Dihydroneopterin aldolase is an enzyme of folate biosynthesis, and the target here was a version from Enterobacteriaceae. The site lay along a helical stretch and a neighbouring strand, where hydrophobic side chains mix with lysines and asparagines.

Target sequence: MDILFIKKLTILSYIGIYEWEKKHLQKITIDIKIRINNTKKNKNNTKKFINYINIVNTIMLFMKNKHFYLIEDVAEKIATMLIKKFQLSWLQLKISKPSAIPQAKNVSYLITRKYTNINNIYNYNLSKIKK

Starting sequence of the 90-residue minibinder: DPSADEIAKKIIDAVVKQSKIDPILGALLAKFLISNVIEELDEEGRKKEAKELGKILAKLARKNPNLSPDQAEDIAQSVAKALDRIDENN

All structures and binding effects below are model predictions, so experiments might show something different. Swaps always refer to the binder, and each mutant was built from and compared with the best design so far, called the working design.

The first mutant was R46T, at a loop arginine that hydrogen-bonded to the target's Asn45. Predicted binding was impaired, and the swap was dropped. No reliable pose emerged, but threonine may be too short to make that bond.

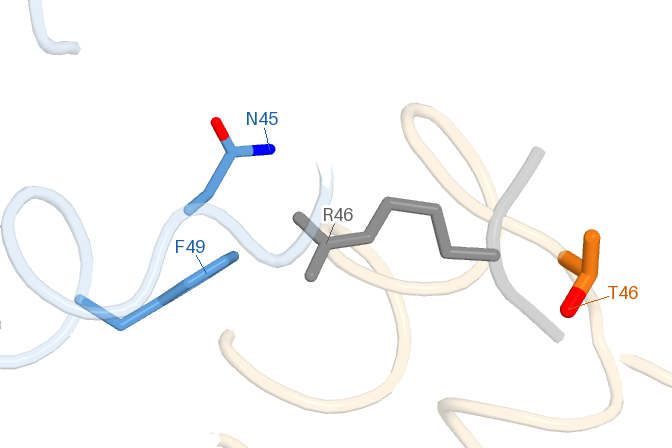
R46T beside target Asn45 and Phe49, with the old side chain gray, the new one orange and target residues blue. These views use one predicted model apiece and draw its polar contacts as dashes; the text counts only contacts that most of the models share.

Next came I7L+L29F. Binder Ile7, in the first helix, lay against target Thr46 and Phe49, while Leu29, in the second, touched target Met60. The pair scored worse than the working design and could not be placed with confidence. Both swaps stayed hydrophobic, so shape may have been the problem.

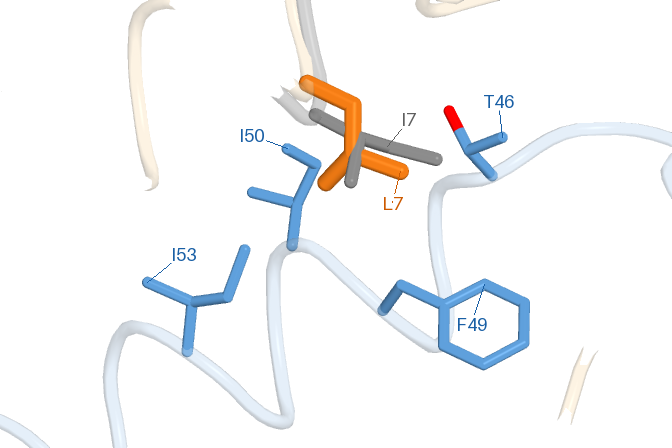
I7L with target Thr46, Phe49, Ile50 and Ile53.

Let's talk about K10S+V37I. Binder Lys10 rested on target Ile50 and Ile53 and hydrogen-bonded to Asn54, while binder Val37 touched target Phe49. The pair helped predicted binding and entered the working design. Serine only grazed the lysine's partners, but Ile37 reached target Tyr52 and Ile53 as well as Phe49. Its extra carbon plausibly filled a hydrophobic gap, though neither swap was tested alone.

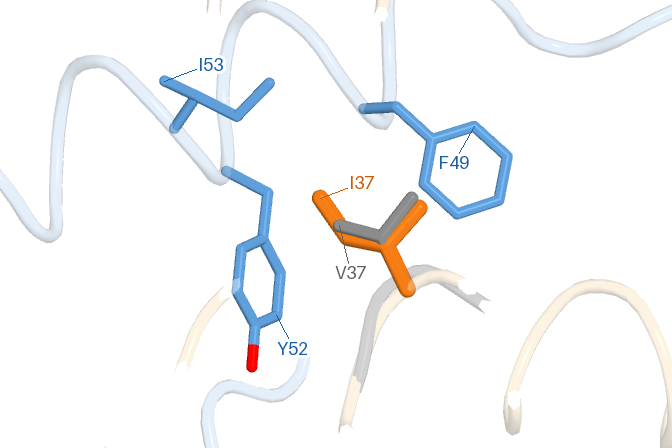
V37I with target Phe49, Tyr52 and Ile53.

E6L+L33D replaced a glutamate touching target Thr46 and a leucine seated on target Tyr52, Ile53 and Val56. The prediction was strongly unfavorable, with no dependable pose. Burying aspartate's charge among those hydrophobic residues is the likelier cause, although E6L may have contributed.

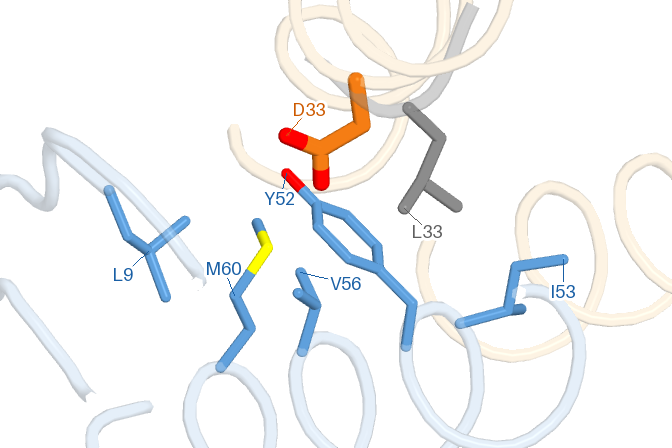
L33D laid onto the earlier design's pose, with target Leu9, Tyr52, Ile53, Val56 and Met60.

E44Q took the charge off a second-helix glutamate that formed a salt bridge with target Lys48. Predicted binding was about preserved, and the working design stayed as it was. Glutamine brushed target Asn45 and Phe49, and binder Glu40 also lost its bridge to Lys48, suggesting that these charge pairs added little.

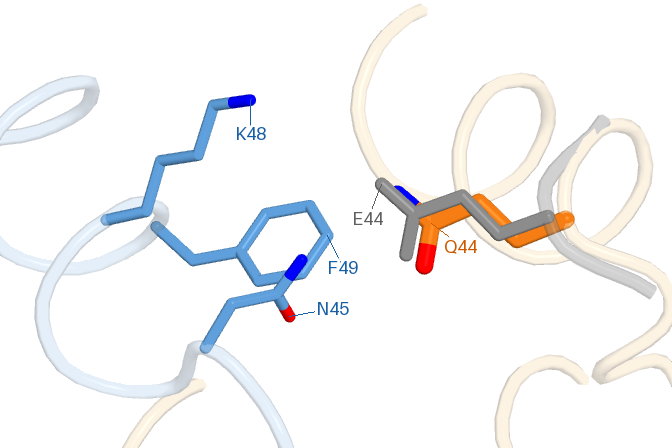
E44Q with target Asn45, Lys48 and Phe49.

Q18K+I21D changed the end of the first helix, where Gln18 touched target Leu61 and Ile21 touched target Lys64. The mutant came out far worse in the model and had no trustworthy pose. Two new charges beside a partly hydrophobic surface may have been costly, even with a lysine nearby for the aspartate.

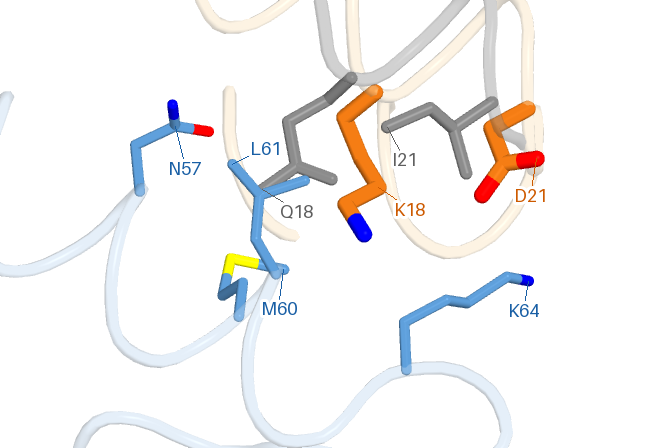
Q18K+I21D with target Asn57, Met60, Leu61 and Lys64.

Consider L25F+F32Q, both in the second helix. Leu25 touched target Met60 and Lys64, and Phe32 sat among target Ile6, Leu9, Tyr52 and Val56. The pair hurt predicted binding. Phe25 kept only Lys64, while Gln32 touched target Leu9 and Thr10 and hydrogen-bonded to the latter's backbone. New polar contacts, here and elsewhere, apparently could not repay the lost hydrophobic packing.

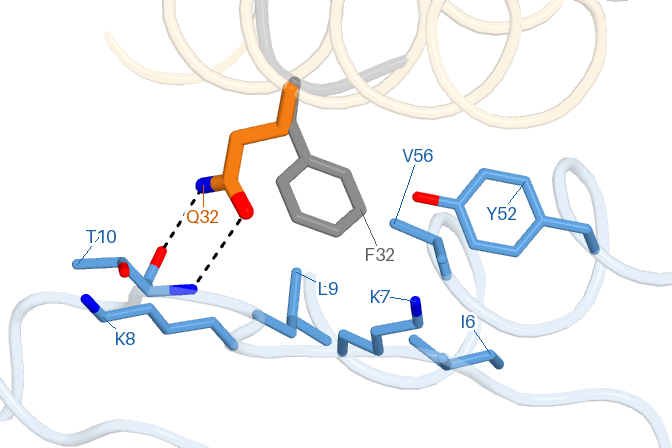
F32Q with target Ile6, Lys7, Lys8, Leu9, Thr10, Tyr52 and Val56.

F32Y+I37Y added a hydroxyl to that same phenylalanine and put a ring in place of the isoleucine on target Phe49, Tyr52 and Ile53. The computed effect was very unfavorable, and the pose was uncertain. Crowding or a buried hydroxyl at either position could explain it.

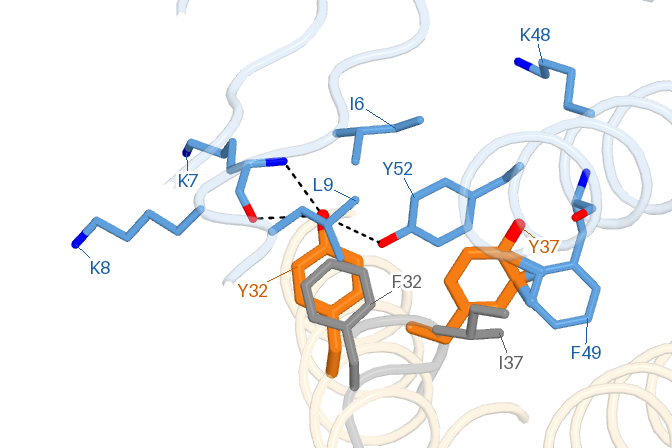
F32Y+I37Y with target Ile6, Lys7, Lys8, Leu9, Lys48, Phe49 and Tyr52.

A14Y+Q18F put aromatic rings in the first helix, where Ala14 touched target Asn57 and Gln18 touched target Leu61. Modelled binding was impaired. Yet Tyr14 added target Ile53 and a hydrogen bond to Asn54, and Phe18 spanned target Asn57, Met60 and Leu61. These richer contacts do not explain the decline.

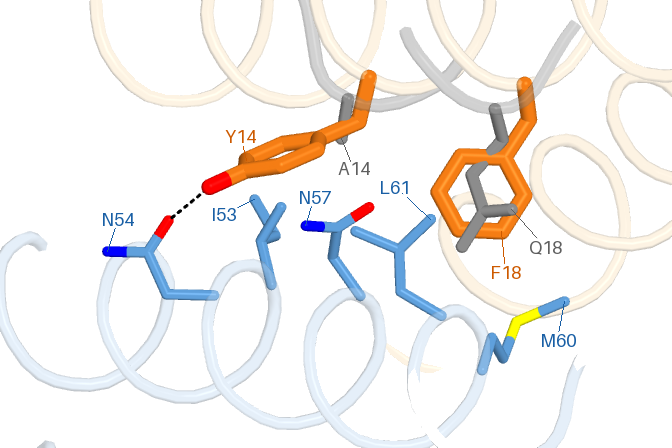
A14Y+Q18F with target Ile53, Asn54, Asn57, Met60 and Leu61.

I7T made the isoleucine on target Thr46 and Phe49 smaller and more polar. It fared worse than the working design in the prediction. Threonine held on to Phe49 but lost Thr46, suggesting that isoleucine's fuller hydrophobic surface mattered.

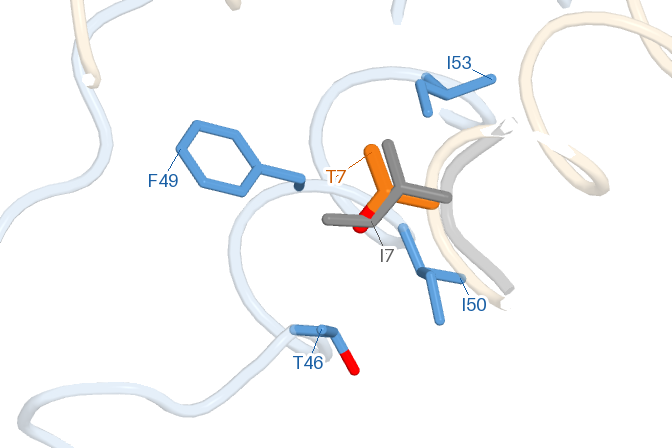
I7T with target Thr46, Phe49, Ile50 and Ile53.

Now take L25W, which enlarged the leucine touching target Met60 and Lys64. It helped predicted binding and was carried forward. Tryptophan kept both partners and added target Ile11 and Met63, though binder Ile21 loosened from Lys64. The broad ring probably paid off by spanning the target's strand and helix.

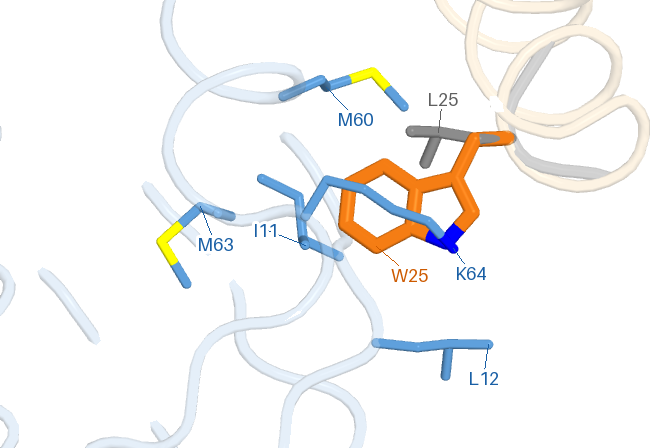
L25W with target Ile11, Leu12, Met60, Met63 and Lys64.

D22L+E44Q removed two acids: loop residue Asp22, salt-bridged to target Lys64, and Glu44, bridged to target Lys48. The predicted effect was strongly unfavorable. Leu22 found no lasting partner, Gln44 hydrogen-bonded to target Asn45, and binder Glu40 again lost its bridge. Since E44Q alone had been neutral on an earlier design, losing Asp22 was the probable cause.

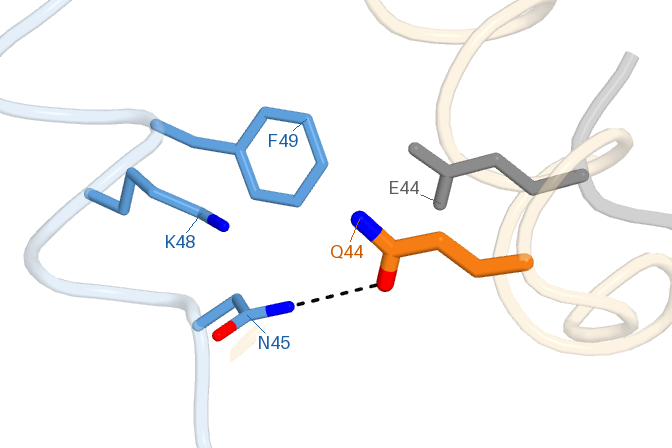
E44Q with target Asn45, Lys48 and Phe49.

N36I replaced a second-helix asparagine that only skimmed target Lys7 and Tyr52. Predicted binding was severely impaired. Ile36 settled against Tyr52, while binder Ile37 lost its contact with that ring. The branched newcomer may have disturbed its neighbour, though the contacts hardly account for so large a drop.

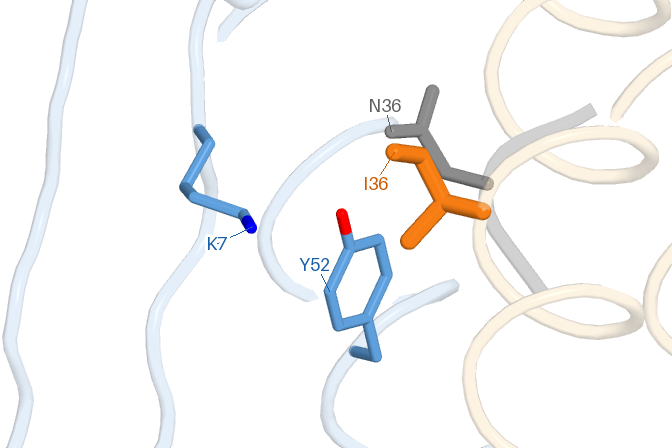
N36I with target Lys7 and Tyr52.

L33V shortened the leucine lying on target Tyr52, Ile53 and Val56. The model rated it worse than the working design. Valine kept Ile53 and Val56 but missed Tyr52, so this position seems to need reach as well as hydrophobicity.

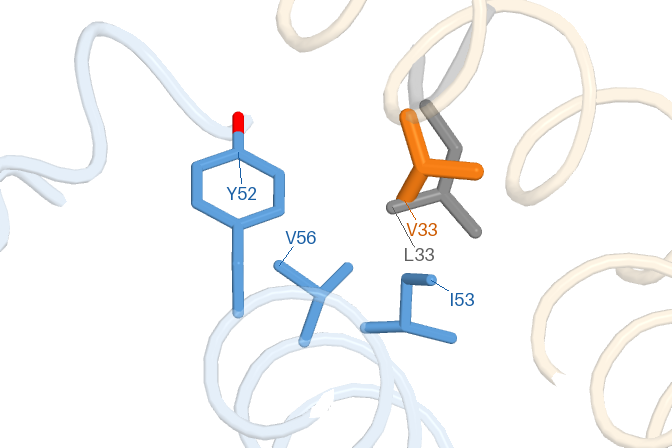
L33V with target Tyr52, Ile53 and Val56.

Then there was I11F+L29Y. The binder's Ile11 touched target Ile53, and its Leu29 touched target Val56 and Met60. The pair badly hurt predicted binding and left no credible pose. Rings may be too bulky here, which would fit the earlier mutant containing L29F, but neither position was changed alone.

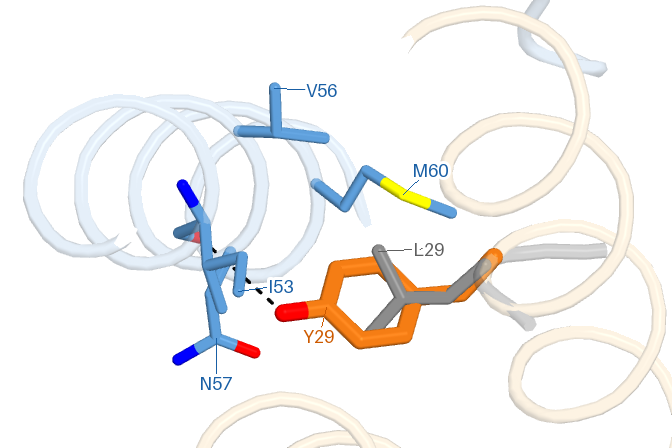
L29Y with target Ile53, Val56, Asn57 and Met60.

I21V+S35T trimmed an isoleucine that by now only grazed target Leu61 and Lys64, and changed a second-helix serine with no consistent target contact. The prediction was favorable, and both swaps were kept. Val21 nestled against Leu61 and Lys64, while Thr35 stayed out of steady contact. A neater fit for valine is plausible, but an indirect effect of threonine cannot be excluded.

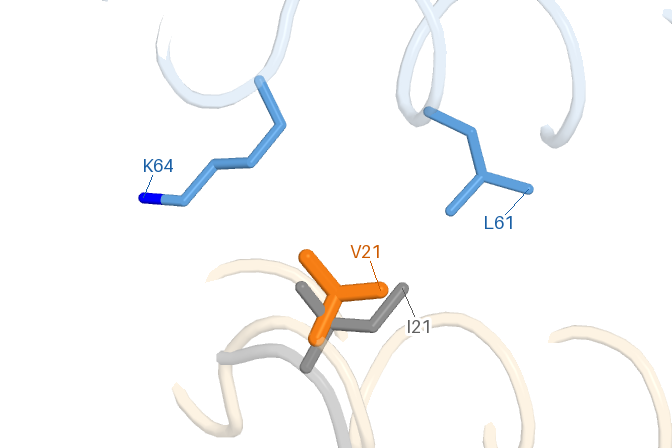
I21V with target Leu61 and Lys64.

S10K+W25M restored lysine where serine skimmed target Ile50, Ile53 and Asn54, and replaced the tryptophan on target Ile11, Met60, Met63 and Lys64. Computed binding was impaired. Lys10 regained its original contacts, but Met25 held only Ile11 and Met60. Losing the ring's coverage probably mattered, though the lysine may share responsibility.

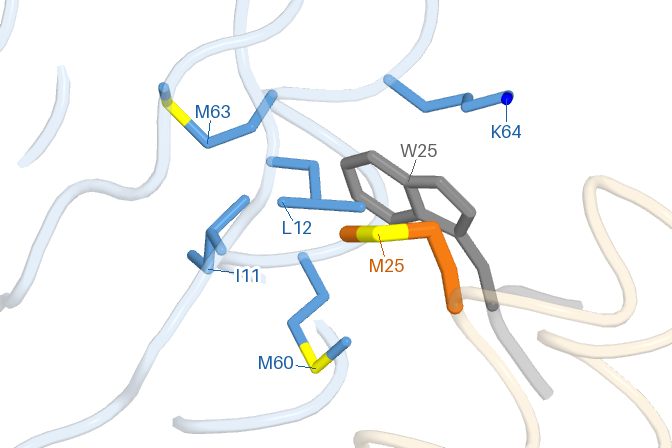
W25M with target Ile11, Leu12, Met60, Met63 and Lys64.

The best design overall carried K10S+I21V+L25W+S35T+V37I. It had a confidently modelled interface and was predicted to bind far better than the start.

Final sequence: DPSADEIAKSIIDAVVKQSKVDPIWGALLAKFLITNIIEELDEEGRKKEAKELGKILAKLARKNPNLSPDQAEDIAQSVAKALDRIDENN

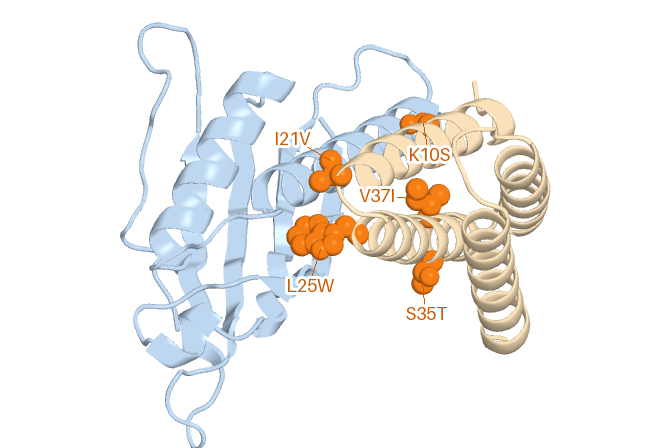
The final complex, with the target pale blue, the binder pale orange and side chains that differ from the start shown as orange spheres.

For this target, the predictions favor a well-fitted hydrophobic face. At its center, binder Leu33 and Ile37 together covered target Phe49, Tyr52, Ile53 and Val56, while binder Phe32 reached across to target Ile6 and Leu9. Aliphatic side chains at binder positions 7, 11 and 29 completed the face. Position 25 rewarded a broad tryptophan spanning target Ile11, Met60, Met63 and Lys64. Nearby, the predictions favor a small hydrophobic residue at binder position 21 and an aspartate at 22 to pair with Lys64, whereas the salt bridges to target Lys48 seemed dispensable.

They argue against shortening binder Ile7 or Leu33, putting isoleucine at 36, or trading binder Arg46 for threonine. On the less direct evidence of paired swaps, they also discourage polar or charged groups at binder positions 32 and 33, and aromatic rings at 11, 14, 18, 29 and 37, even where those rings add contacts.